The target is proteasome chaperone 4 from Nakaseomyces.

Target sequence: MSQIVVDGLLVRVDCDVEDGVKSPISLNLCLSGDEELKSSRLECYYYTIMGRKDDVLGIPLRDTSSDWIRDLARLCATMITKKYNKPCYVTISTVGENNFQASTIPLLAAVKEHVATLVN

Starting binder, a 92-residue minibinder: NLEILAEFLKLLKKVIKYLEENENISLKELRKIASELAEKEEKIDDEAYDLLEKIIEYKEEVYEKAKSEFDLAVLQEVFDEFIKELARKLKQ

Predicted complex (target, then binder):
Amino acid sequence: MSQIVVDGLLVRVDCDVEDGVKSPISLNLCLSGDEELKSSRLECYYYTIMGRKDDVLGIPLRDTSSDWIRDLARLCATMITKKYNKPCYVTISTVGENNFQASTIPLLAAVKEHVATLVN
Amino acid sequence: NLEILAEFLKLLKKVIKYLEENENISLKELRKIASELAEKEEKIDDEAYDLLEKIIEYKEEVYEKAKSEFDLAVLQEVFDEFIKELARKLKQ
Repeated sequence: MSQIVVDGLLVRVDCDVEDGVKSPISLNLCLSGDEELKSSRLECYYYTIMGRKDDVLGIPLRDTSSDWIRDLARLCATMITKKYNKPCYVTISTVGENNFQASTIPLLAAVKEHVATLVN
Repeated sequence: NLEILAEFLKLLKKVIKYLEENENISLKELRKIASELAEKEEKIDDEAYDLLEKIIEYKEEVYEKAKSEFDLAVLQEVFDEFIKELARKLKQ
């Protein structure tokens, strides 16, 4: 598990990788703000696969009213699938409210670094 | 084979409905869902995989045409239509 703070937003990054050539990569992000609440709730679940035309194809399995959260999930899933040529499942959960926004580049960099420590 | 693809689409529908109905899903359960999906997806052969790609691409067209009114019920209907088409082809 990895943690970063971006624009006052705490992001916990957890990645699960199974042994196997076609095994998926599961990425879980938990976003929390200033308040510490007891439980998280699932906002978005995003699924990507590598297409035969070298493009990443994705669909939401759970959507969210937050464009930023949806875009973050899509960007993370797309980046991972493109880099490792594996299916990717990204979940984003929140603690408290779900109207978060923050600089995306540092988050993507942290995700990329964390996943790289787990995938050969 | 198209039979495995139809099973995968049915599993996707169940997962989408489950995720919509439940907000407090543990990380362990989310990982289990991903594993179940991956197991079915792994068994899809090359020919059926091309069709899976077309289904996902079609969903993007529907979403873009509807503009920001994406709805999981629409996605469920898209999956339903393809499941029916696959069932028809399997019986012929």

None of these binders has been made or assayed, so every structure and binding effect is a prediction.

Round 1 puts arginine in place of the binder's Leu19 (helix 1) and leucine in place of loop residue Ile25. Leu19 lies against the target's Tyr45, Leu61 and Arg62, with a backbone hydrogen bond to Arg62, while Ile25 grazes target Leu42. Once these mutations are adopted, the binder is predicted to bind far more loosely. No reliable complex emerges. A positive charge may suit this largely hydrophobic patch poorly, though neither mutation is tried alone.

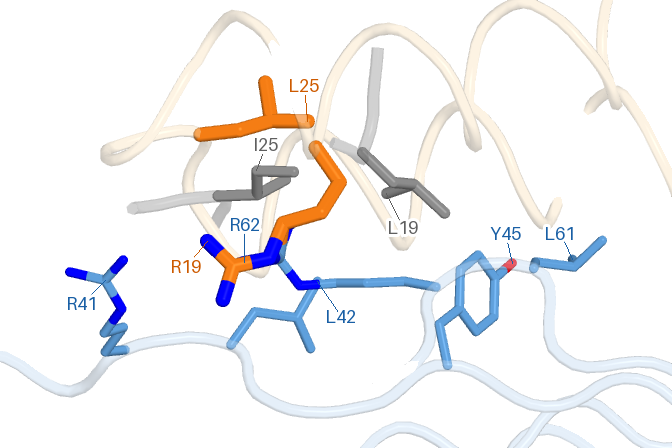
Arginine in place of Leu19 and leucine in place of Ile25 near target Leu42, Tyr45, Leu61 and Arg62, with old side chains gray, new ones orange and target residues blue. Only one of the repeated predictions is pictured each time, with dashes for its possible hydrogen bonds; some don't hold up in repeat predictions, and the text doesn't count them.

Round 2 puts asparagine in place of the binder's Glu20 (helix 1), which only brushes target Arg62. With asparagine, the binder is expected to grip the target better, and it becomes the running best. Asn20 hydrogen-bonds to the backbone of target Leu61 and rests against Arg62. Its amide can donate a hydrogen bond where a carboxylate cannot, which may explain the gain.

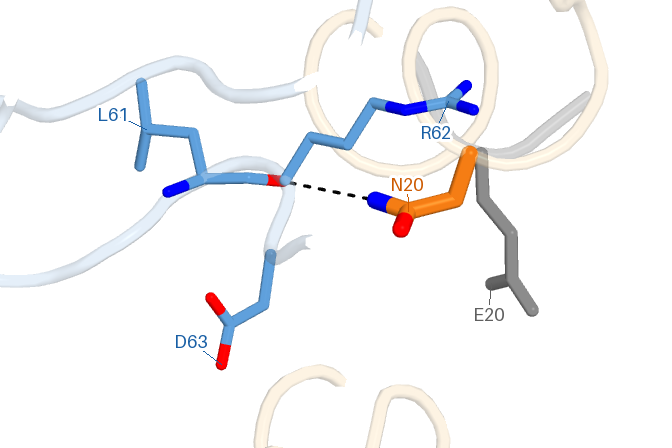
Asparagine in place of Glu20, with target Leu61, Arg62 and Asp63.

Round 3 gives the binder methionine in place of Phe8 (helix 1) and serine in place of Asp50 (helix 3). The old residues contact target Tyr47 and Arg52, respectively. Computed binding falls below the running best, which stays. Both replacements only skim those partners, so the cost could come from losing an aromatic contact, an acid beside an arginine, or both.

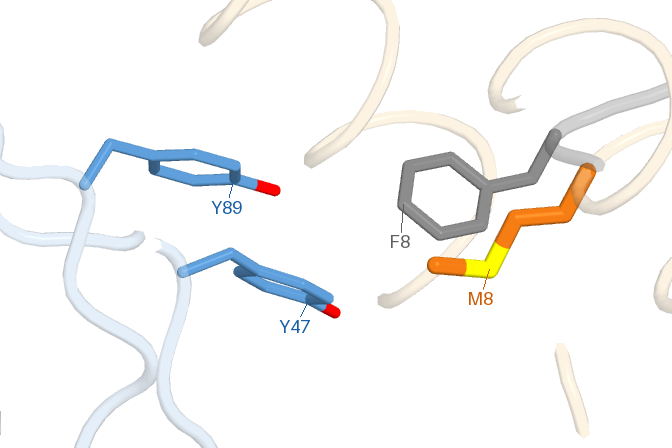
Methionine in place of Phe8, with target Tyr47 and Tyr89.

Round 4 gives the binder lysine in place of both Leu19 and loop residue Glu23, plus glutamine in place of Glu53 and aspartate in place of Glu57 in helix 3. On the target, Leu19 contacts Leu42, Tyr45 and Arg62; Glu23 salt-bridges Arg41 and pairs backbones with Leu42; Glu53 lies against Ile49, Gly51 and Arg52; and Glu57 touches Leu57. Following these mutations, the target is predicted to be bound far worse than by the running best. The model finds no dependable pose. Charge at position 19 and charge reversal beside target Arg41 are both plausible causes.

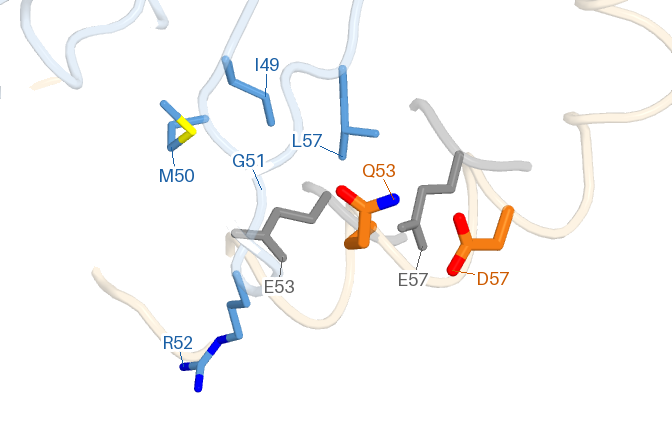
Glutamine in place of Glu53 and aspartate in place of Glu57, overlaid on the earlier pose near target Ile49, Gly51, Arg52 and Leu57.

Round 5 gives the binder alanine in place of Phe8, which leans on target Tyr47, and threonine in place of Asp46 (helix 3), which salt-bridges target Lys22. From what the model says, the pair likely diminishes binding greatly. The variant has no convincing docked position. It gives up an aromatic ring and a charge pair together, and either loss may matter.

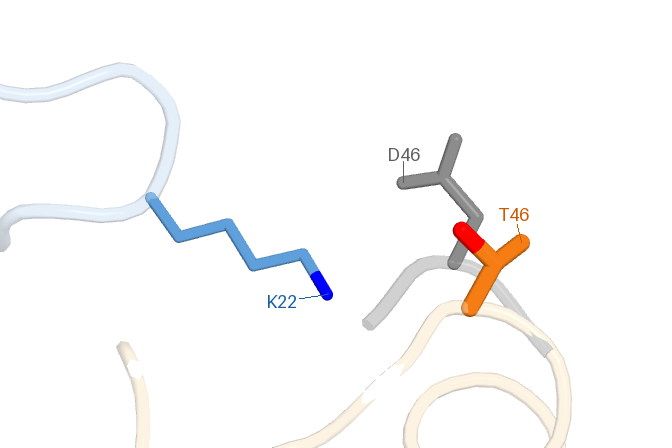
Threonine in place of Asp46, with target Lys22.

Round 6 gives the binder tryptophan in place of Asp46, the partner of target Lys22, and valine in place of Leu75 (helix 4), which touches target Ile59. The predicted binding call is much weakened relative to the running best. Again no trustworthy complex forms. Both variants lacking Asp46 fare badly, suggesting that its charge helps, but each carries a second mutation.

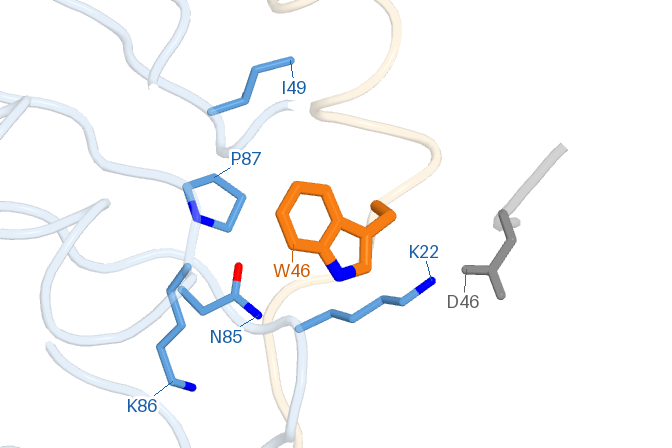
Tryptophan in place of Asp46, overlaid on the earlier pose near target Lys22, Ile49 and Pro87.

Round 7 puts serine in place of the binder's Ala38 (helix 2), which sits against target Pro24. Once serine is adopted, the binder is predicted to bind about as before, and the running best stands. Ser38 keeps the proline contact, so either small side chain seems to fit.

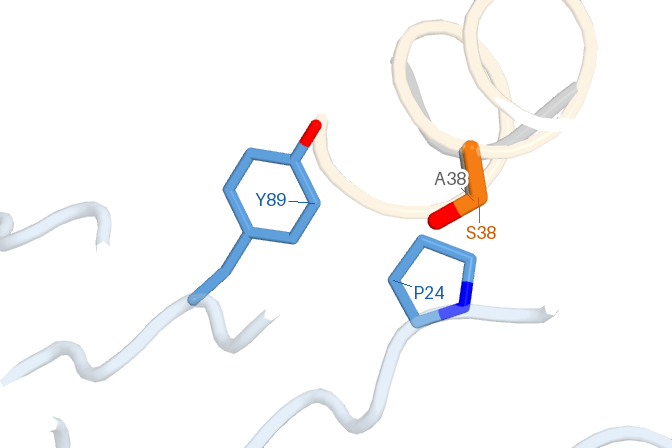
Serine in place of Ala38, with target Pro24 and Tyr89.

Round 8 combines serine in place of Ala38, next to target Pro24, with glycine in place of the binder's Ser26, a loop residue with no lasting target contact. With both, the binder grips the target better in the model and becomes the running best. Gly26 makes no stable contact either, but the binder's Leu27 now reaches target Asp14 and its Leu52 reaches target Ile49. Since serine alone changes little, glycine probably makes the difference, perhaps by letting the loop settle differently.

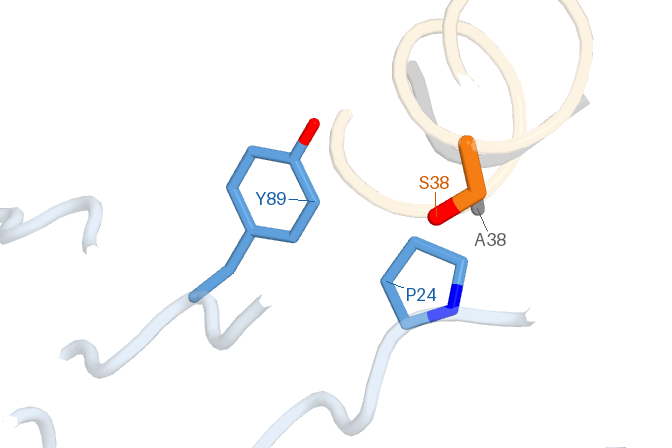
Serine in place of Ala38, shown beside target Pro24 and Tyr89.

Round 9 gives the binder glutamate in place of Leu19 and tryptophan in place of loop residue Glu69. Leu19 contacts target Tyr45 and Arg62, while Glu69 salt-bridges target Arg70 and lies near the like charge of Asp63. The prediction places this variant far below the running best. Its pose cannot be established. Charges of both signs at position 19 have now accompanied large losses, although the missing salt bridge could also contribute.

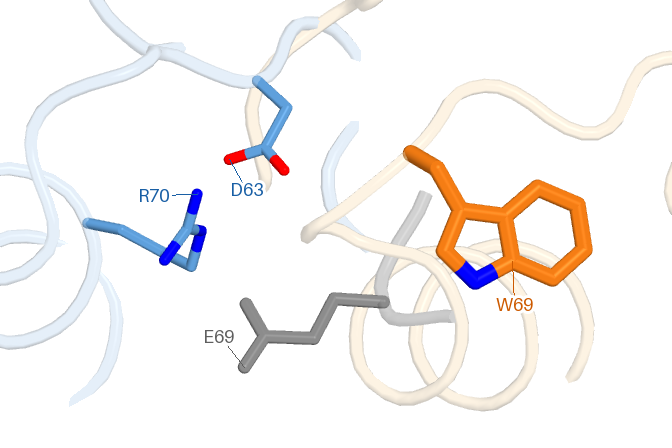
Tryptophan in place of Glu69, overlaid on the earlier pose near target Asp63 and Arg70.

Round 10 puts glutamine in place of the binder's Leu27 (helix 2), which rests on target Asp14 and Asn28. Following this mutation, the target is expected to be bound worse than by the running best. Gln27 only grazes target Asn28 and Ser93, so in this design it seems to give up leucine's packing for little return.

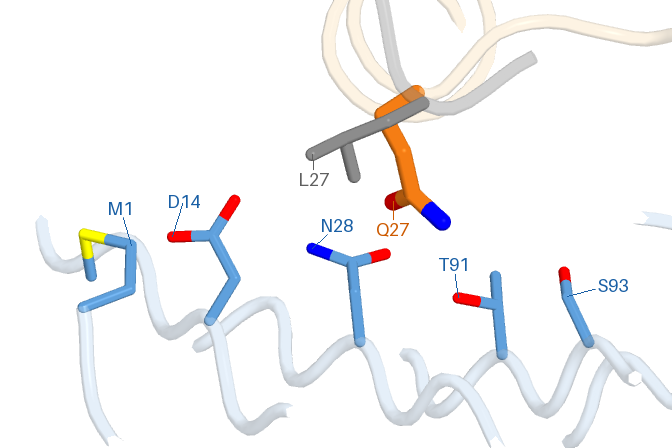
Glutamine in place of Leu27, with target Asp14, Asn28, Thr91 and Ser93.

Round 11 gives the binder arginine in place of Glu42 (helix 2) and leucine in place of Glu57. On the target, Glu42 hydrogen-bonds to Ser23, touches Pro24 and sits near the like charge of Glu18, while Glu57 contacts Leu57. From what the model says, the pair likely has little effect on binding, and it is not kept. Arg42 salt-bridges target Glu18, possibly just offsetting the lost contacts, and the new leucine still touches target Leu57.

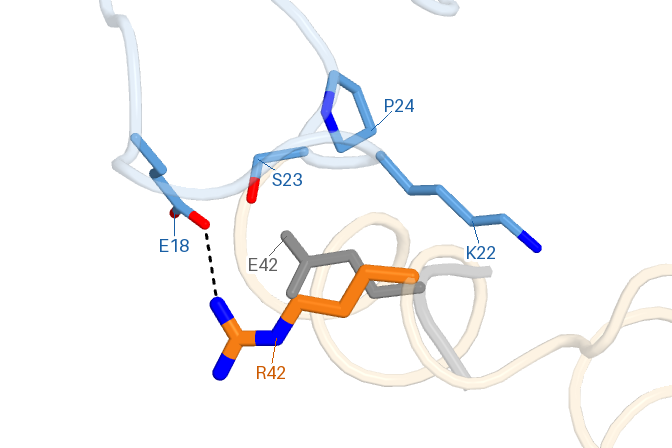
Arginine in place of Glu42, with target Glu18, Lys22, Ser23 and Pro24.

Round 12 gives the binder leucine in place of Ile16 (helix 1), glutamine in place of Arg31 and serine in place of Ala34 (both helix 2), and leucine in place of loop residue Phe70. On the target, Ile16 contacts Leu61; Arg31 salt-bridges Asp14 and Asp16; Ala34 brushes Ser26, Tyr45 and Tyr89; and Phe70 covers Pro60, Leu61 and Asp63. Predicted binding is weakened relative to the running best. Leu16 hardly reaches target Leu61, Gln31 offers only a hydrogen bond to Asp14, and Leu70 loses steady contact. These losses apparently outweigh Ser34's new hydrogen bond to target Tyr45.

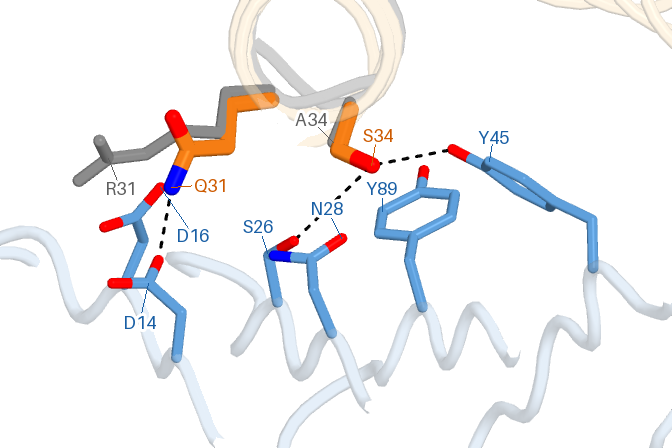
Glutamine in place of Arg31 and serine in place of Ala34, with target Asp14, Asp16, Tyr45 and Tyr89.

Round 13 gives the binder alanine in place of Leu30, threonine in place of Ala34 and histidine in place of Glu41 in helix 2, plus isoleucine in place of Lys59 in helix 3. On the target, Leu30 contacts Leu42, Tyr45 and Thr91; Ala34 skims Ser26, Tyr45 and Tyr89; Glu41 hydrogen-bonds to Tyr47 and Tyr89 and touches Pro87; and Lys59 touches Ile59 and bonds to the Gly58 backbone. Once these are adopted, the binder is predicted to bind more tightly, making it the running best.

Thr34 hydrogen-bonds to target Tyr45 and sits against Tyr89, and His41 keeps the Tyr47 bond and Pro87 contact. Ala30 retains only target Leu42, while the new isoleucine meets target Ile59. A closer fit around the tyrosines may help, but no single mutation can be credited.

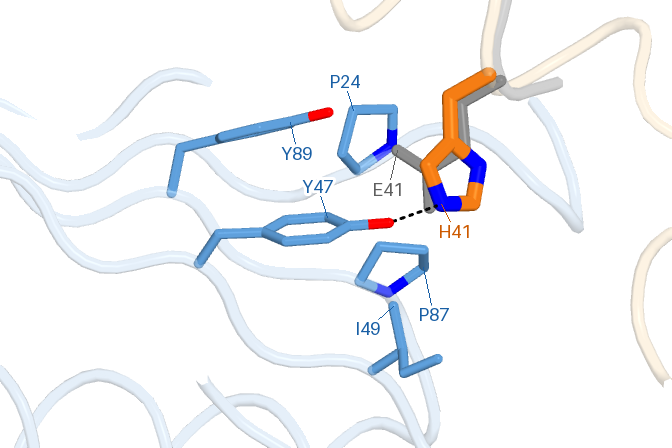
Histidine in place of Glu41, with target Pro24, Tyr47, Pro87 and Tyr89.

Round 14 puts alanine in place of the binder's Glu57, which touches target Leu57. With alanine, the modelled grip is about the same, and the running best keeps glutamate. Ala57 preserves the contact, suggesting that the charge adds little.

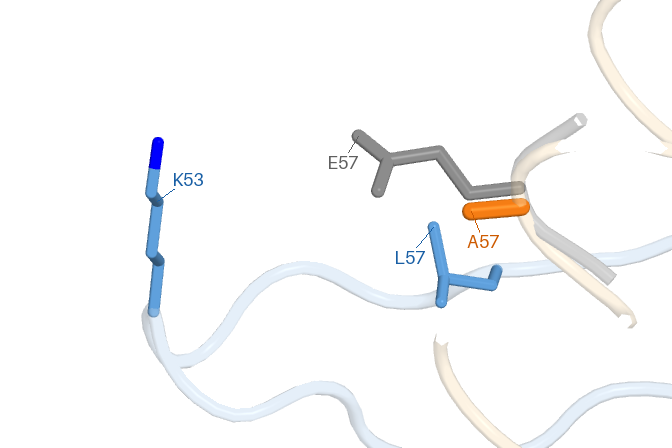
Alanine in place of Glu57, with target Lys53 and Leu57.

Round 15 puts glutamine in place of both Leu27 and Leu37 in the binder's helix 2. Leu27 by now only grazes target Ser40 and Ser93, and Leu37 rests on target Tyr89. The prediction places the pair above the running best, so both are carried forward. Gln37 keeps that contact and adds a hydrogen bond to target Tyr45, a plausible source of the gain. Gln27 makes only glancing contacts. Unlike in round 10, it replaces a leucine with little packing to lose, though its own effect is not isolated.

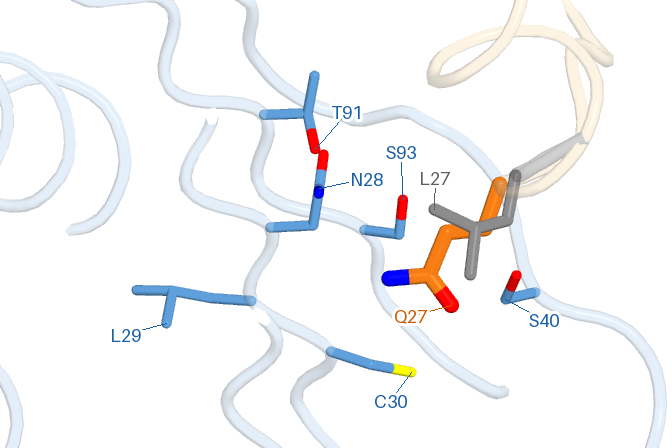
Glutamine in place of Leu27, with target Asn28, Cys30, Ser40 and Ser93.

Round 16 gives the binder lysine in place of Phe8, alanine in place of Gly26, histidine in place of Arg31 and serine in place of His41. On the target, Phe8 brushes Tyr47 and Tyr89; Gly26 brushes Ser40; Arg31 salt-bridges Asp14 and Asp16 and touches Asn28; and His41 contacts Pro24 and Pro87 and hydrogen-bonds to Tyr47. Following these mutations, the target is expected to be bound far worse than by the running best. No credible pose remains. Losing Arg31's charge and His41's ring may be costly, but the four effects cannot be separated.

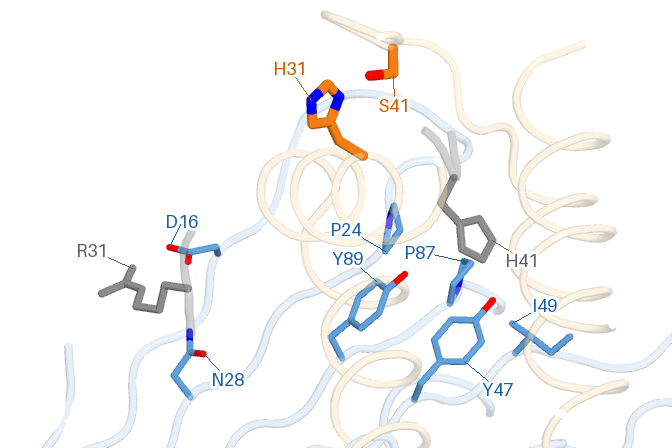
Serine in place of His41 and histidine in place of Arg31, overlaid on the earlier pose near target Asp16, Pro24, Asn28 and Tyr47.

Round 17 puts lysine in place of the binder's Glu42, which hydrogen-bonds to target Ser23. From what the model says, lysine likely leaves binding about unchanged, and it is not kept. Lys42 salt-bridges target Glu18 and touches Lys22, apparently an even trade, as with arginine earlier.

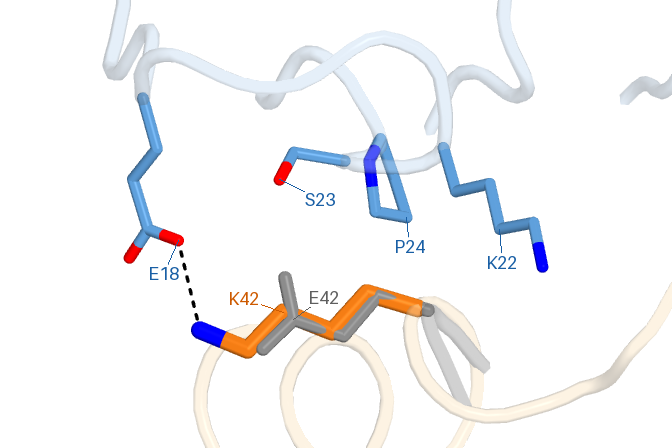
Lysine in place of Glu42, with target Glu18, Lys22, Ser23 and Pro24.

The best design overall comes from round 15 and is predicted to bind far better than the start, with a confidently modelled interface. It carries the mutations of rounds 2, 8, 13 and 15.

Final binder: NLEILAEFLKLLKKVIKYLNENENIGQKEARKITSEQSEKHEKIDDEAYDLLEKIIEYIEEVYEKAKSEFDLAVLQEVFDEFIKELARKLKQ

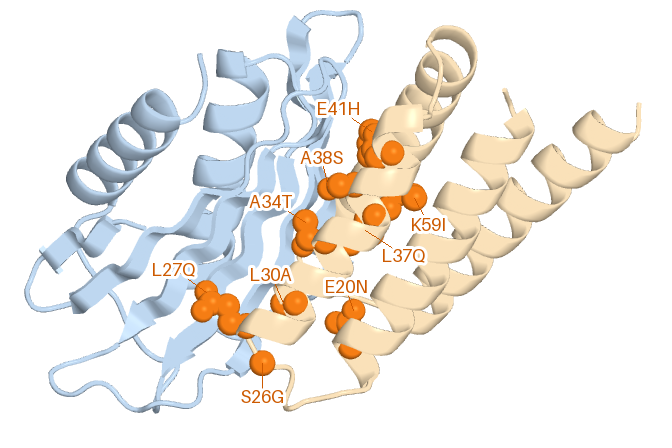
The whole final complex, with the target pale blue, the binder pale orange and side chains that differ from the start as orange spheres.

The predictions favor a binder that covers target Tyr45 and Leu61 with hydrophobic side chains, notably Ile16 and Leu19, and offers the Leu61 backbone a hydrogen bond from Asn20. Along helix 2, they favor Arg31 facing target Asp14 and Asp16, and neutral polar residues at the target's tyrosines: Thr34 and Gln37 for Tyr45 and Tyr89, and His41 for Tyr47. Glycine suits the binder's loop position 26, either small residue tried fits at 38, and positions 42 and 57 tolerate quite different side chains. The changes to avoid are a charge at binder position 19 and the loss of Phe8, Arg31 or Asp46, although each of these cautions rests on variants with several mutations.